Researcher: The target is the PTS system glucose-specific EIIA component: MPAPFGNLHLVHSLPAQHGISVASPLSGLILPLHQANEALVAAGLCGEGVLIQLQGNRLLAPFDGSCQRLDQAGQHIILRQHNGLRLDIHFPPQCLEHHGKGFDWQIPEQTTMNKGQCLLQFDLALFSNWLDAPYCMITLPQYNKFNRIWSRPCYHQALVDPLFLIEPKTAEPG

The starting nanobody, numbered sequentially along its chain, is: QVQLQESGGGLVQAGGSLRLSCAASGNEEYTEPLGWYRQAPGKEREFVAAINRDGGTAYADSVKGRFTISRDNAKNTVYLQMNSLKPEDTAVYYCASGLLLYWGQGTQVTVSS

Modeller: The structures and binding outcomes here are all computed predictions from a model's assessment of the interface, not measurements.

Researcher: What does E29->D do in the binder's CDR1?

Modeller: E29 forms salt bridges with target R80 and R86, and its backbone hydrogen-bonds to R86. With aspartate, predicted binding is weaker. No reliable pose emerges, but since the charge is unchanged, the shorter side chain may simply struggle to reach the arginines.

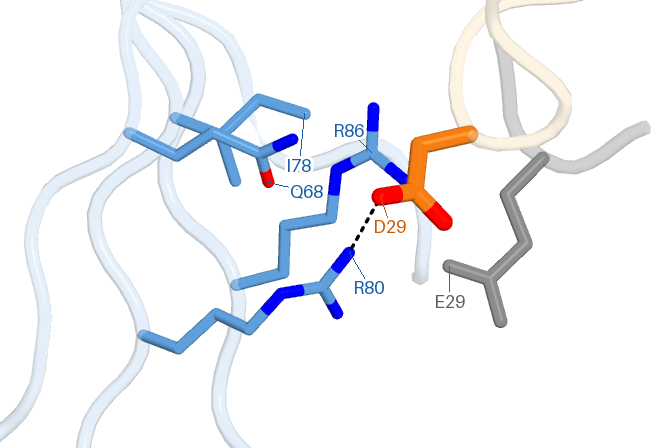
E29->D is shown with the old side chain in gray, the new one in orange, and target Q68, I78, R80 and R86 in blue. The close-ups each come from a single predicted structure, whose polar contacts are dashed; the text follows the consensus of the predictions, so the two can differ.

Researcher: And G98->P, in CDR3?

Modeller: G98 only grazes target L40. This design scores below the starting one, and its placement on the target is uncertain. Proline restricts the backbone far more than glycine does, so it may disfavor the loop shape that fits here.

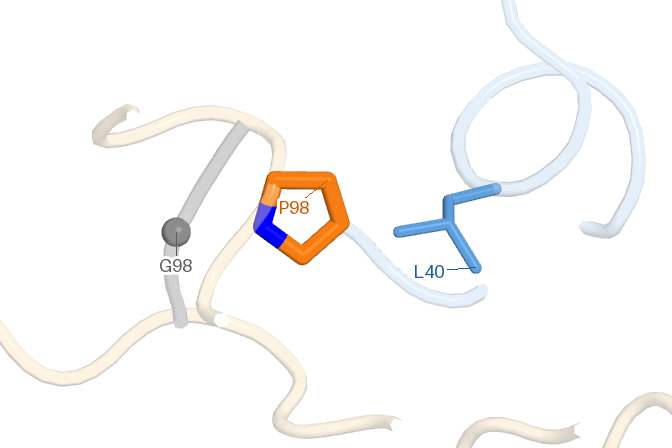
G98->P is laid onto the earlier design's pose beside target L40.

Researcher: What about L101->I in the same loop?

Modeller: L101 rests against target L70, D71 and H76. Predicted binding is about the same with isoleucine, so the mutation is not kept. The new side chain retains D71 and H76 and trades L70 for target Q75, which suggests that this patch accepts either shape of hydrophobic side chain.

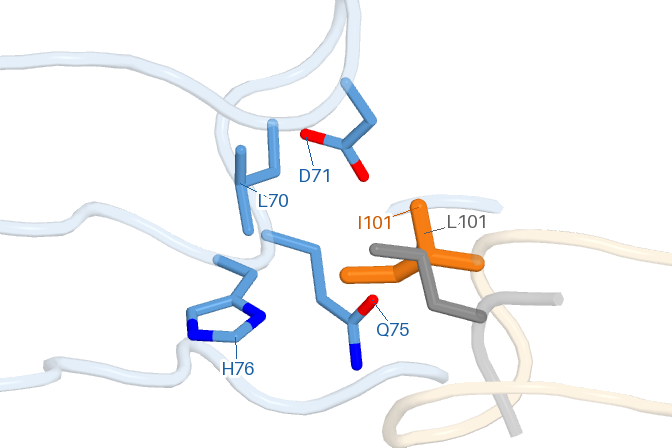
L101->I appears with target L70, D71, Q75 and H76.

Researcher: How does A50->K in CDR2 fare?

Modeller: A50 makes faint contact with target L40 and L45. Lysine is predicted to destabilize the complex. Its contacts can't be assigned with confidence, but a long, charged side chain is probably hard to accommodate beside two leucines.

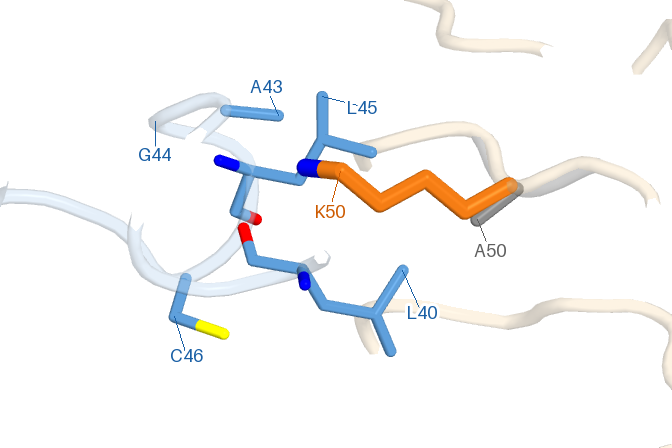
A50->K is overlaid on the earlier pose, near target L40, L45 and C46.

Researcher: What happens with L100->E in CDR3?

Modeller: L100 has no consistent contact with the target in the starting design. The glutamate version scores below it and has no dependable pose. The contacts don't explain this result.

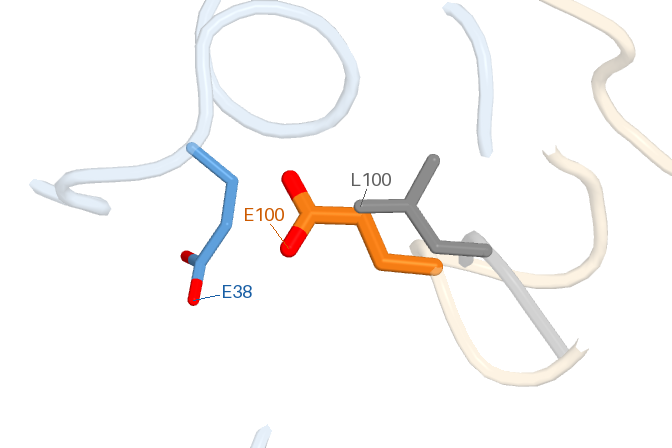
L100->E is drawn with target E38.

Researcher: And N52->S in CDR2?

Modeller: N52 lies against target L45 and hydrogen-bonds to its backbone. Serine is predicted to impair binding. The resulting geometry is uncertain, though serine, while still polar, may be too short to supply both the hydrogen bond and the packing.

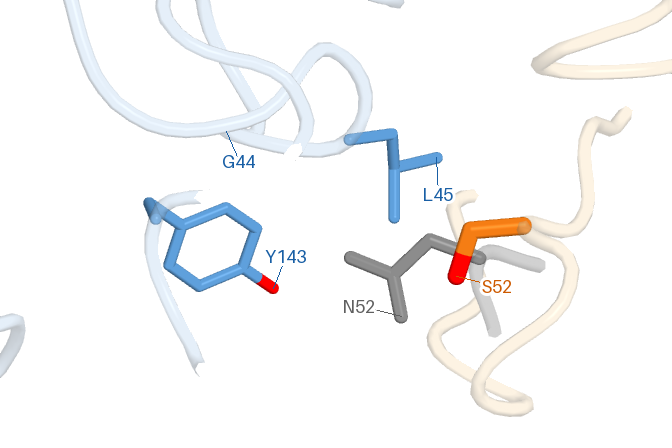
N52->S is shown beside target G44, L45 and Y143.

Researcher: What does Y30->N do in CDR1?

Modeller: Y30 hydrogen-bonds to target Q68 and leans on target L70 and I78. The design scores about level with the start and is not carried forward. N30 still touches L70 and makes a hydrogen bond to target R86 instead of Q68, so the aromatic ring appears dispensable.

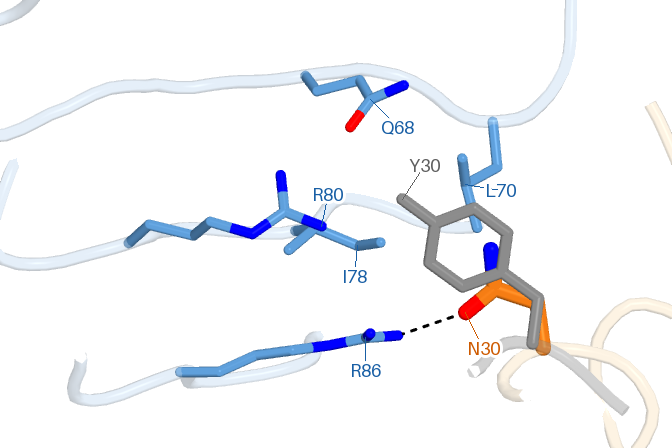
Y30->N appears among target Q68, L70, I78, R80 and R86.

Researcher: How about P33->I, also in CDR1?

Modeller: P33 nestles against a hydrophobic patch formed by target L40, L45 and C46. Predicted binding is weaker with isoleucine, and the model settles on no clear arrangement. Hydrophobicity alone seems insufficient here. Proline's compact ring or its hold on the backbone may matter too.

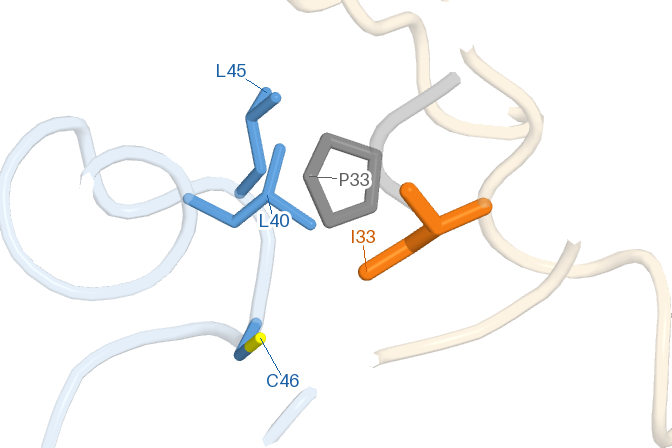
P33->I is shown with target L40, L45 and C46.

Researcher: What comes of Y30->M?

Modeller: This again replaces the tyrosine that contacts target Q68, L70 and I78. Methionine is predicted to impair binding, and there is no trustworthy pose to inspect. One possibility is that it retains much of tyrosine's bulk without the hydrogen bonding that tyrosine and asparagine both offer.

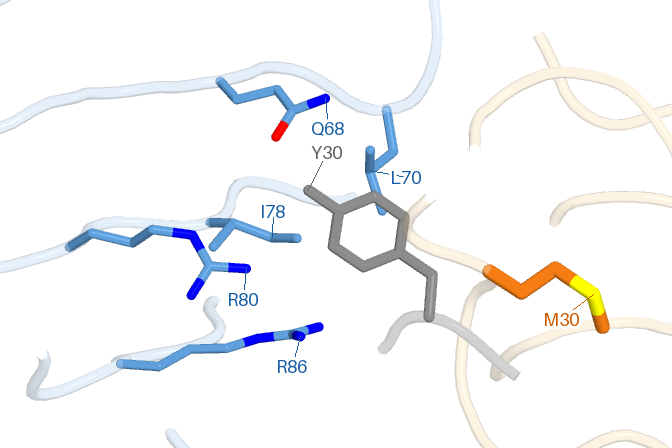
Y30->M is drawn near target Q68, L70 and I78.

Researcher: And E29->F?

Modeller: E29 is the binder's charged partner for target R80 and R86. With phenylalanine, the design scores below the start. Its contacts are unresolved, but a neutral ring cannot form salt bridges. Taken with the aspartate result, this suggests that the position needs both negative charge and reach.

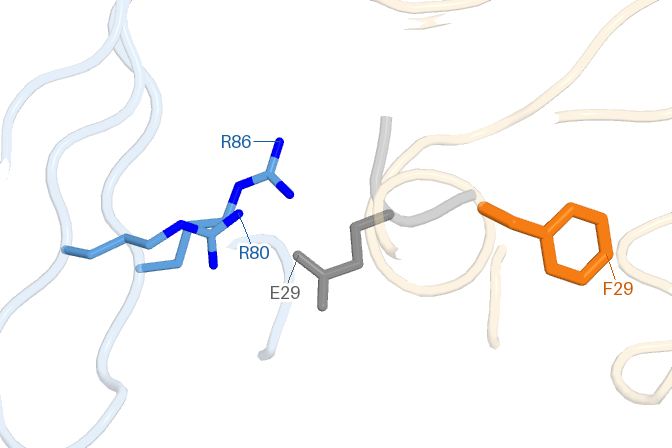
E29->F appears beside target R80 and R86.

Researcher: What is the effect of A58->G in CDR2?

Modeller: A58 lightly brushes target A43 and L45. Removing its methyl group is predicted to destabilize the complex, and the pose becomes uncertain. Such light contacts explain little, although glycine may make this stretch of backbone too flexible.

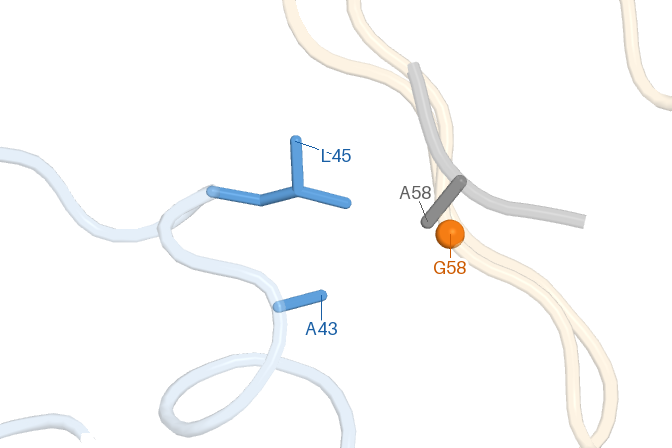
A58->G is shown with target A43 and L45.

Researcher: How does L99->V in CDR3 fare?

Modeller: L99 sits against target V41, C46, H90 and M137. Predicted binding is stronger with valine, and this becomes the working design. V99 keeps only V41 and H90, and the binder's framework residue F47 loses its contact with target L40. Lost contacts don't account for a gain, but the smaller, more rigid side chain might let the loop seat more comfortably.

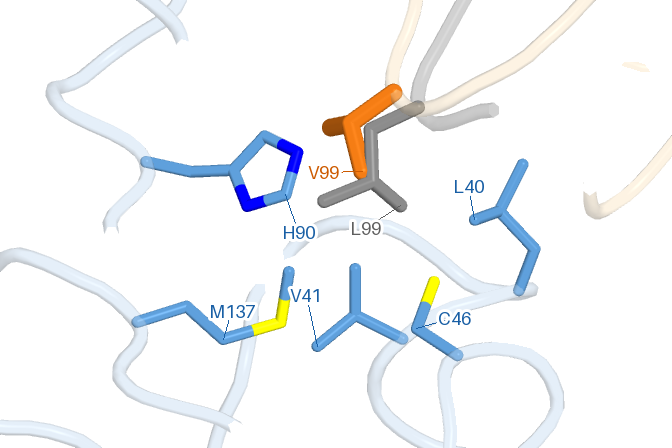
L99->V appears among target L40, V41, C46, H90 and M137.

Researcher: With V99 in place, what does P33->A do?

Modeller: It removes the proline ring that meets target L40, L45 and C46. The design scores far below the working design, with no convincing placement on the target. Since the smaller alanine and the larger isoleucine both fall short, proline's particular shape and rigidity probably count for more than size alone.

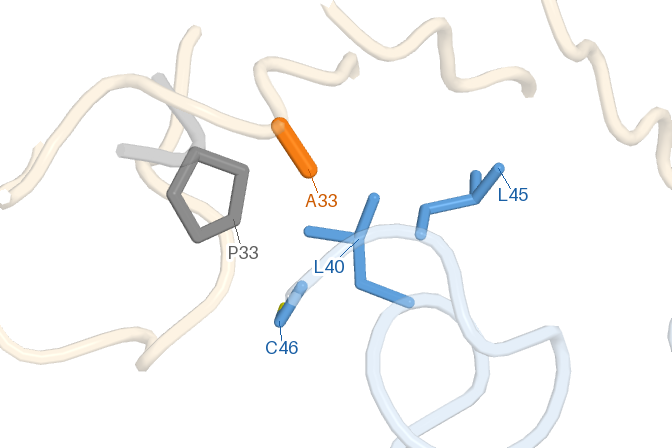
P33->A is drawn with target L40, L45 and C46.

Researcher: What about Y30->L?

Modeller: In the working design, Y30 still hydrogen-bonds to target Q68 and touches target L70 and I78. Leucine makes predicted binding weaker. L30 contacts target L70 and H76, while binder L101 loses target D71 and H76, and binder D54 loses its hydrogen bond to target Y143. Like methionine, leucine brings bulk without a polar group, and it may compete with L101 for the same surface.

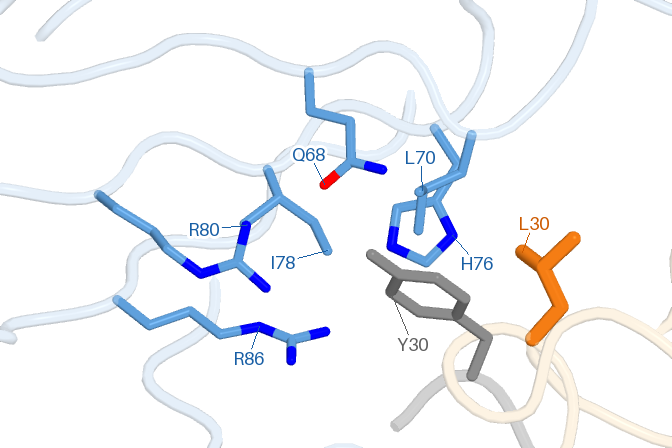
Y30->L is shown near target Q68, L70, H76 and I78.

Researcher: And N52->W?

Modeller: N52 engages target L45 through both packing and a hydrogen bond to its backbone. Tryptophan is predicted to destabilize the complex greatly. No pose is well supported, but the large ring probably crowds a spot where the target's backbone comes close. With serine also disfavored, asparagine seems to offer a suitable combination of length and polarity.

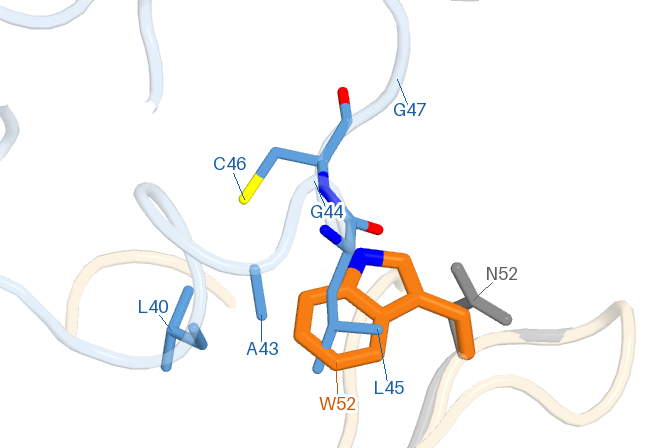
N52->W is superimposed on the earlier pose, with target L40, G44, L45 and C46.

Researcher: What happens with P33->R?

Modeller: The proline's partners are again target L40, L45 and C46. Predicted binding is far weaker with arginine, whose position can't be pinned down. A long, charged side chain likely suits this hydrophobic patch poorly, and as with isoleucine and alanine, the ring's constraint on the loop is gone.

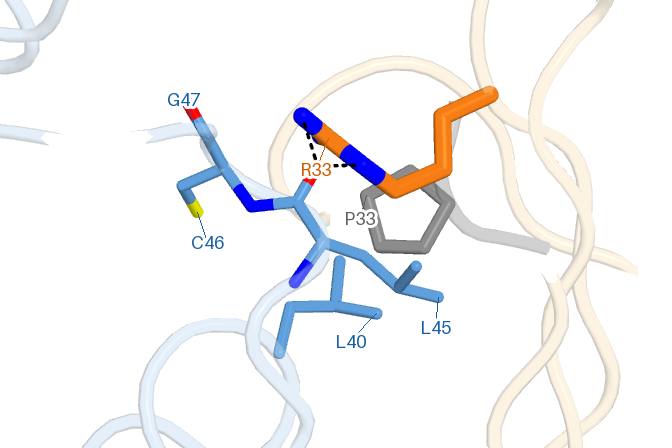
P33->R appears with target L40, L45, C46 and G47.

Researcher: How about Y30->A?

Modeller: This replaces the tyrosine that hydrogen-bonds to target Q68 and lies against target L70 and I78. The design scores far above the working design, so A30 is carried forward with V99.

A30 touches only L70. Binder E29 now lies against target L70 and I78, and V99 gains contact with target E38, although E29 loses its salt bridge to target R86 and binder D54 loses its hydrogen bond to target Y143. The small side chain plausibly leaves room for E29 to settle onto the surface that tyrosine covered. Methionine and leucine would free less space, while tyrosine and asparagine may partly offset their size with a hydrogen bond.

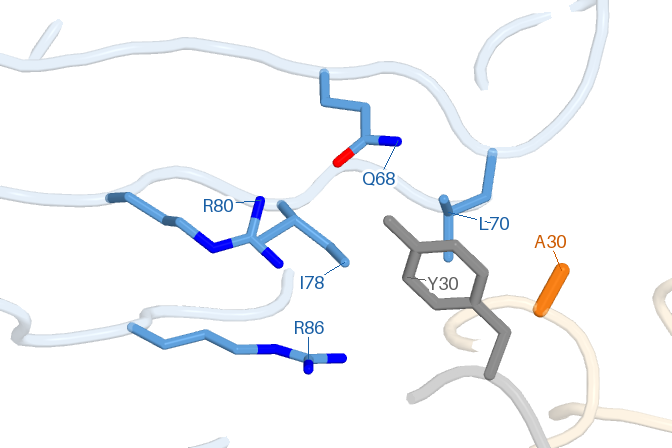
Y30->A is drawn among target Q68, L70, I78, R80 and R86.

Researcher: What does G56->R do in CDR2?

Modeller: G56 makes only glancing contact with target L45. Arginine is predicted to improve binding greatly, and it joins the working design.

R56 forms a salt bridge with target E48, lies along target L45 and Y143, and hydrogen-bonds to Y143 and to the backbone of target G44. Binder N52 and D54 also gain hydrogen bonds to Y143, and D54 packs against it. Arginine probably suits this site because its hydrocarbon stem can cover nonpolar surface while its charged tip reaches the acid and nearby hydrogen-bond acceptors.

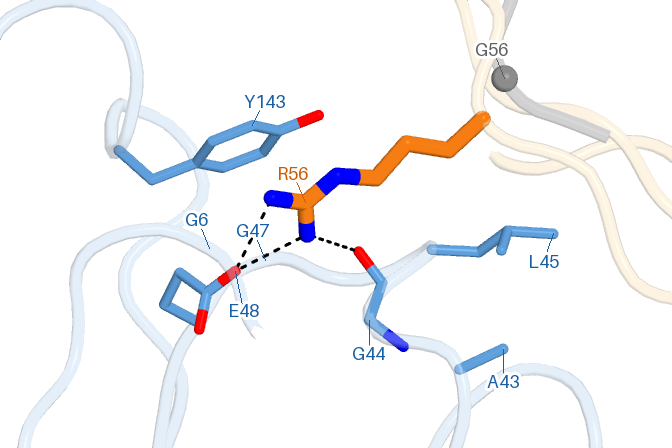
G56->R is shown with target G44, L45, E48 and Y143.

Researcher: Which design is best overall?

Modeller: The one carrying Y30->A/G56->R/L99->V, which scores far above the start and has a confidently predicted interface. Its sequence is: QVQLQESGGGLVQAGGSLRLSCAASGNEEATEPLGWYRQAPGKEREFVAAINRDGRTAYADSVKGRFTISRDNAKNTVYLQMNSLKPEDTAVYYCASGVLLYWGQGTQVTVSS

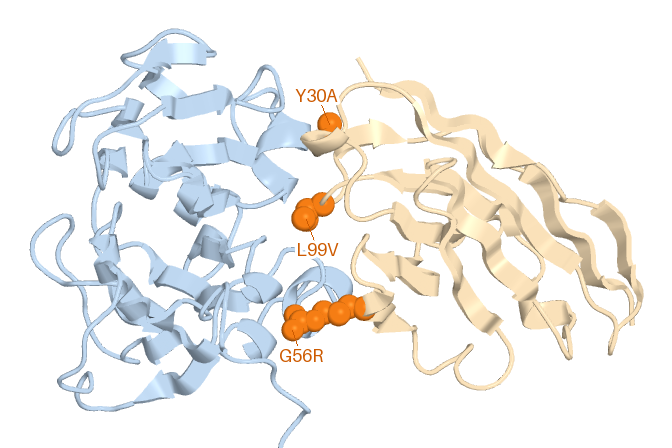
The whole final complex is shown with the target in pale blue, the binder in pale orange, and the side chains that differ from the start as orange spheres.

Researcher: So what does this target want from a binder?

Modeller: The predictions favor a close fit to the target's hydrophobic patch of L40, L45 and C46, with polar contacts around it. Binder P33 covers that patch, and proline is preferred to every replacement tried. In CDR2, they favor asparagine at 52 to meet the backbone of target L45, and a long, positive arginine at 56 to reach target E48. Both join binder D54 in hydrogen-bonding to target Y143, while D54 also reaches target N144 and binder A58 rests on L45.

In CDR1, the preference is for glutamate at 29, paired with target R80, beside a small alanine at 30. In CDR3, compact valine at 99 suits target E38, V41 and H90, and leucine and isoleucine score alike at 101, near target D71. In the final model, binder L100 also touches target P93, binder F47 touches target A39, and binder Y102 hydrogen-bonds to the backbone of target L70.

On the binder, the predictions disfavor a shorter acid or an aromatic ring at 29, methionine or leucine at 30, and serine or tryptophan at 52. Positions with little initial contact also need care: lysine at 50, glycine at 58, proline at 98 and glutamate at 100 all weaken predicted binding. Added charge is favored at 56, where the target offers a complementary partner within reach.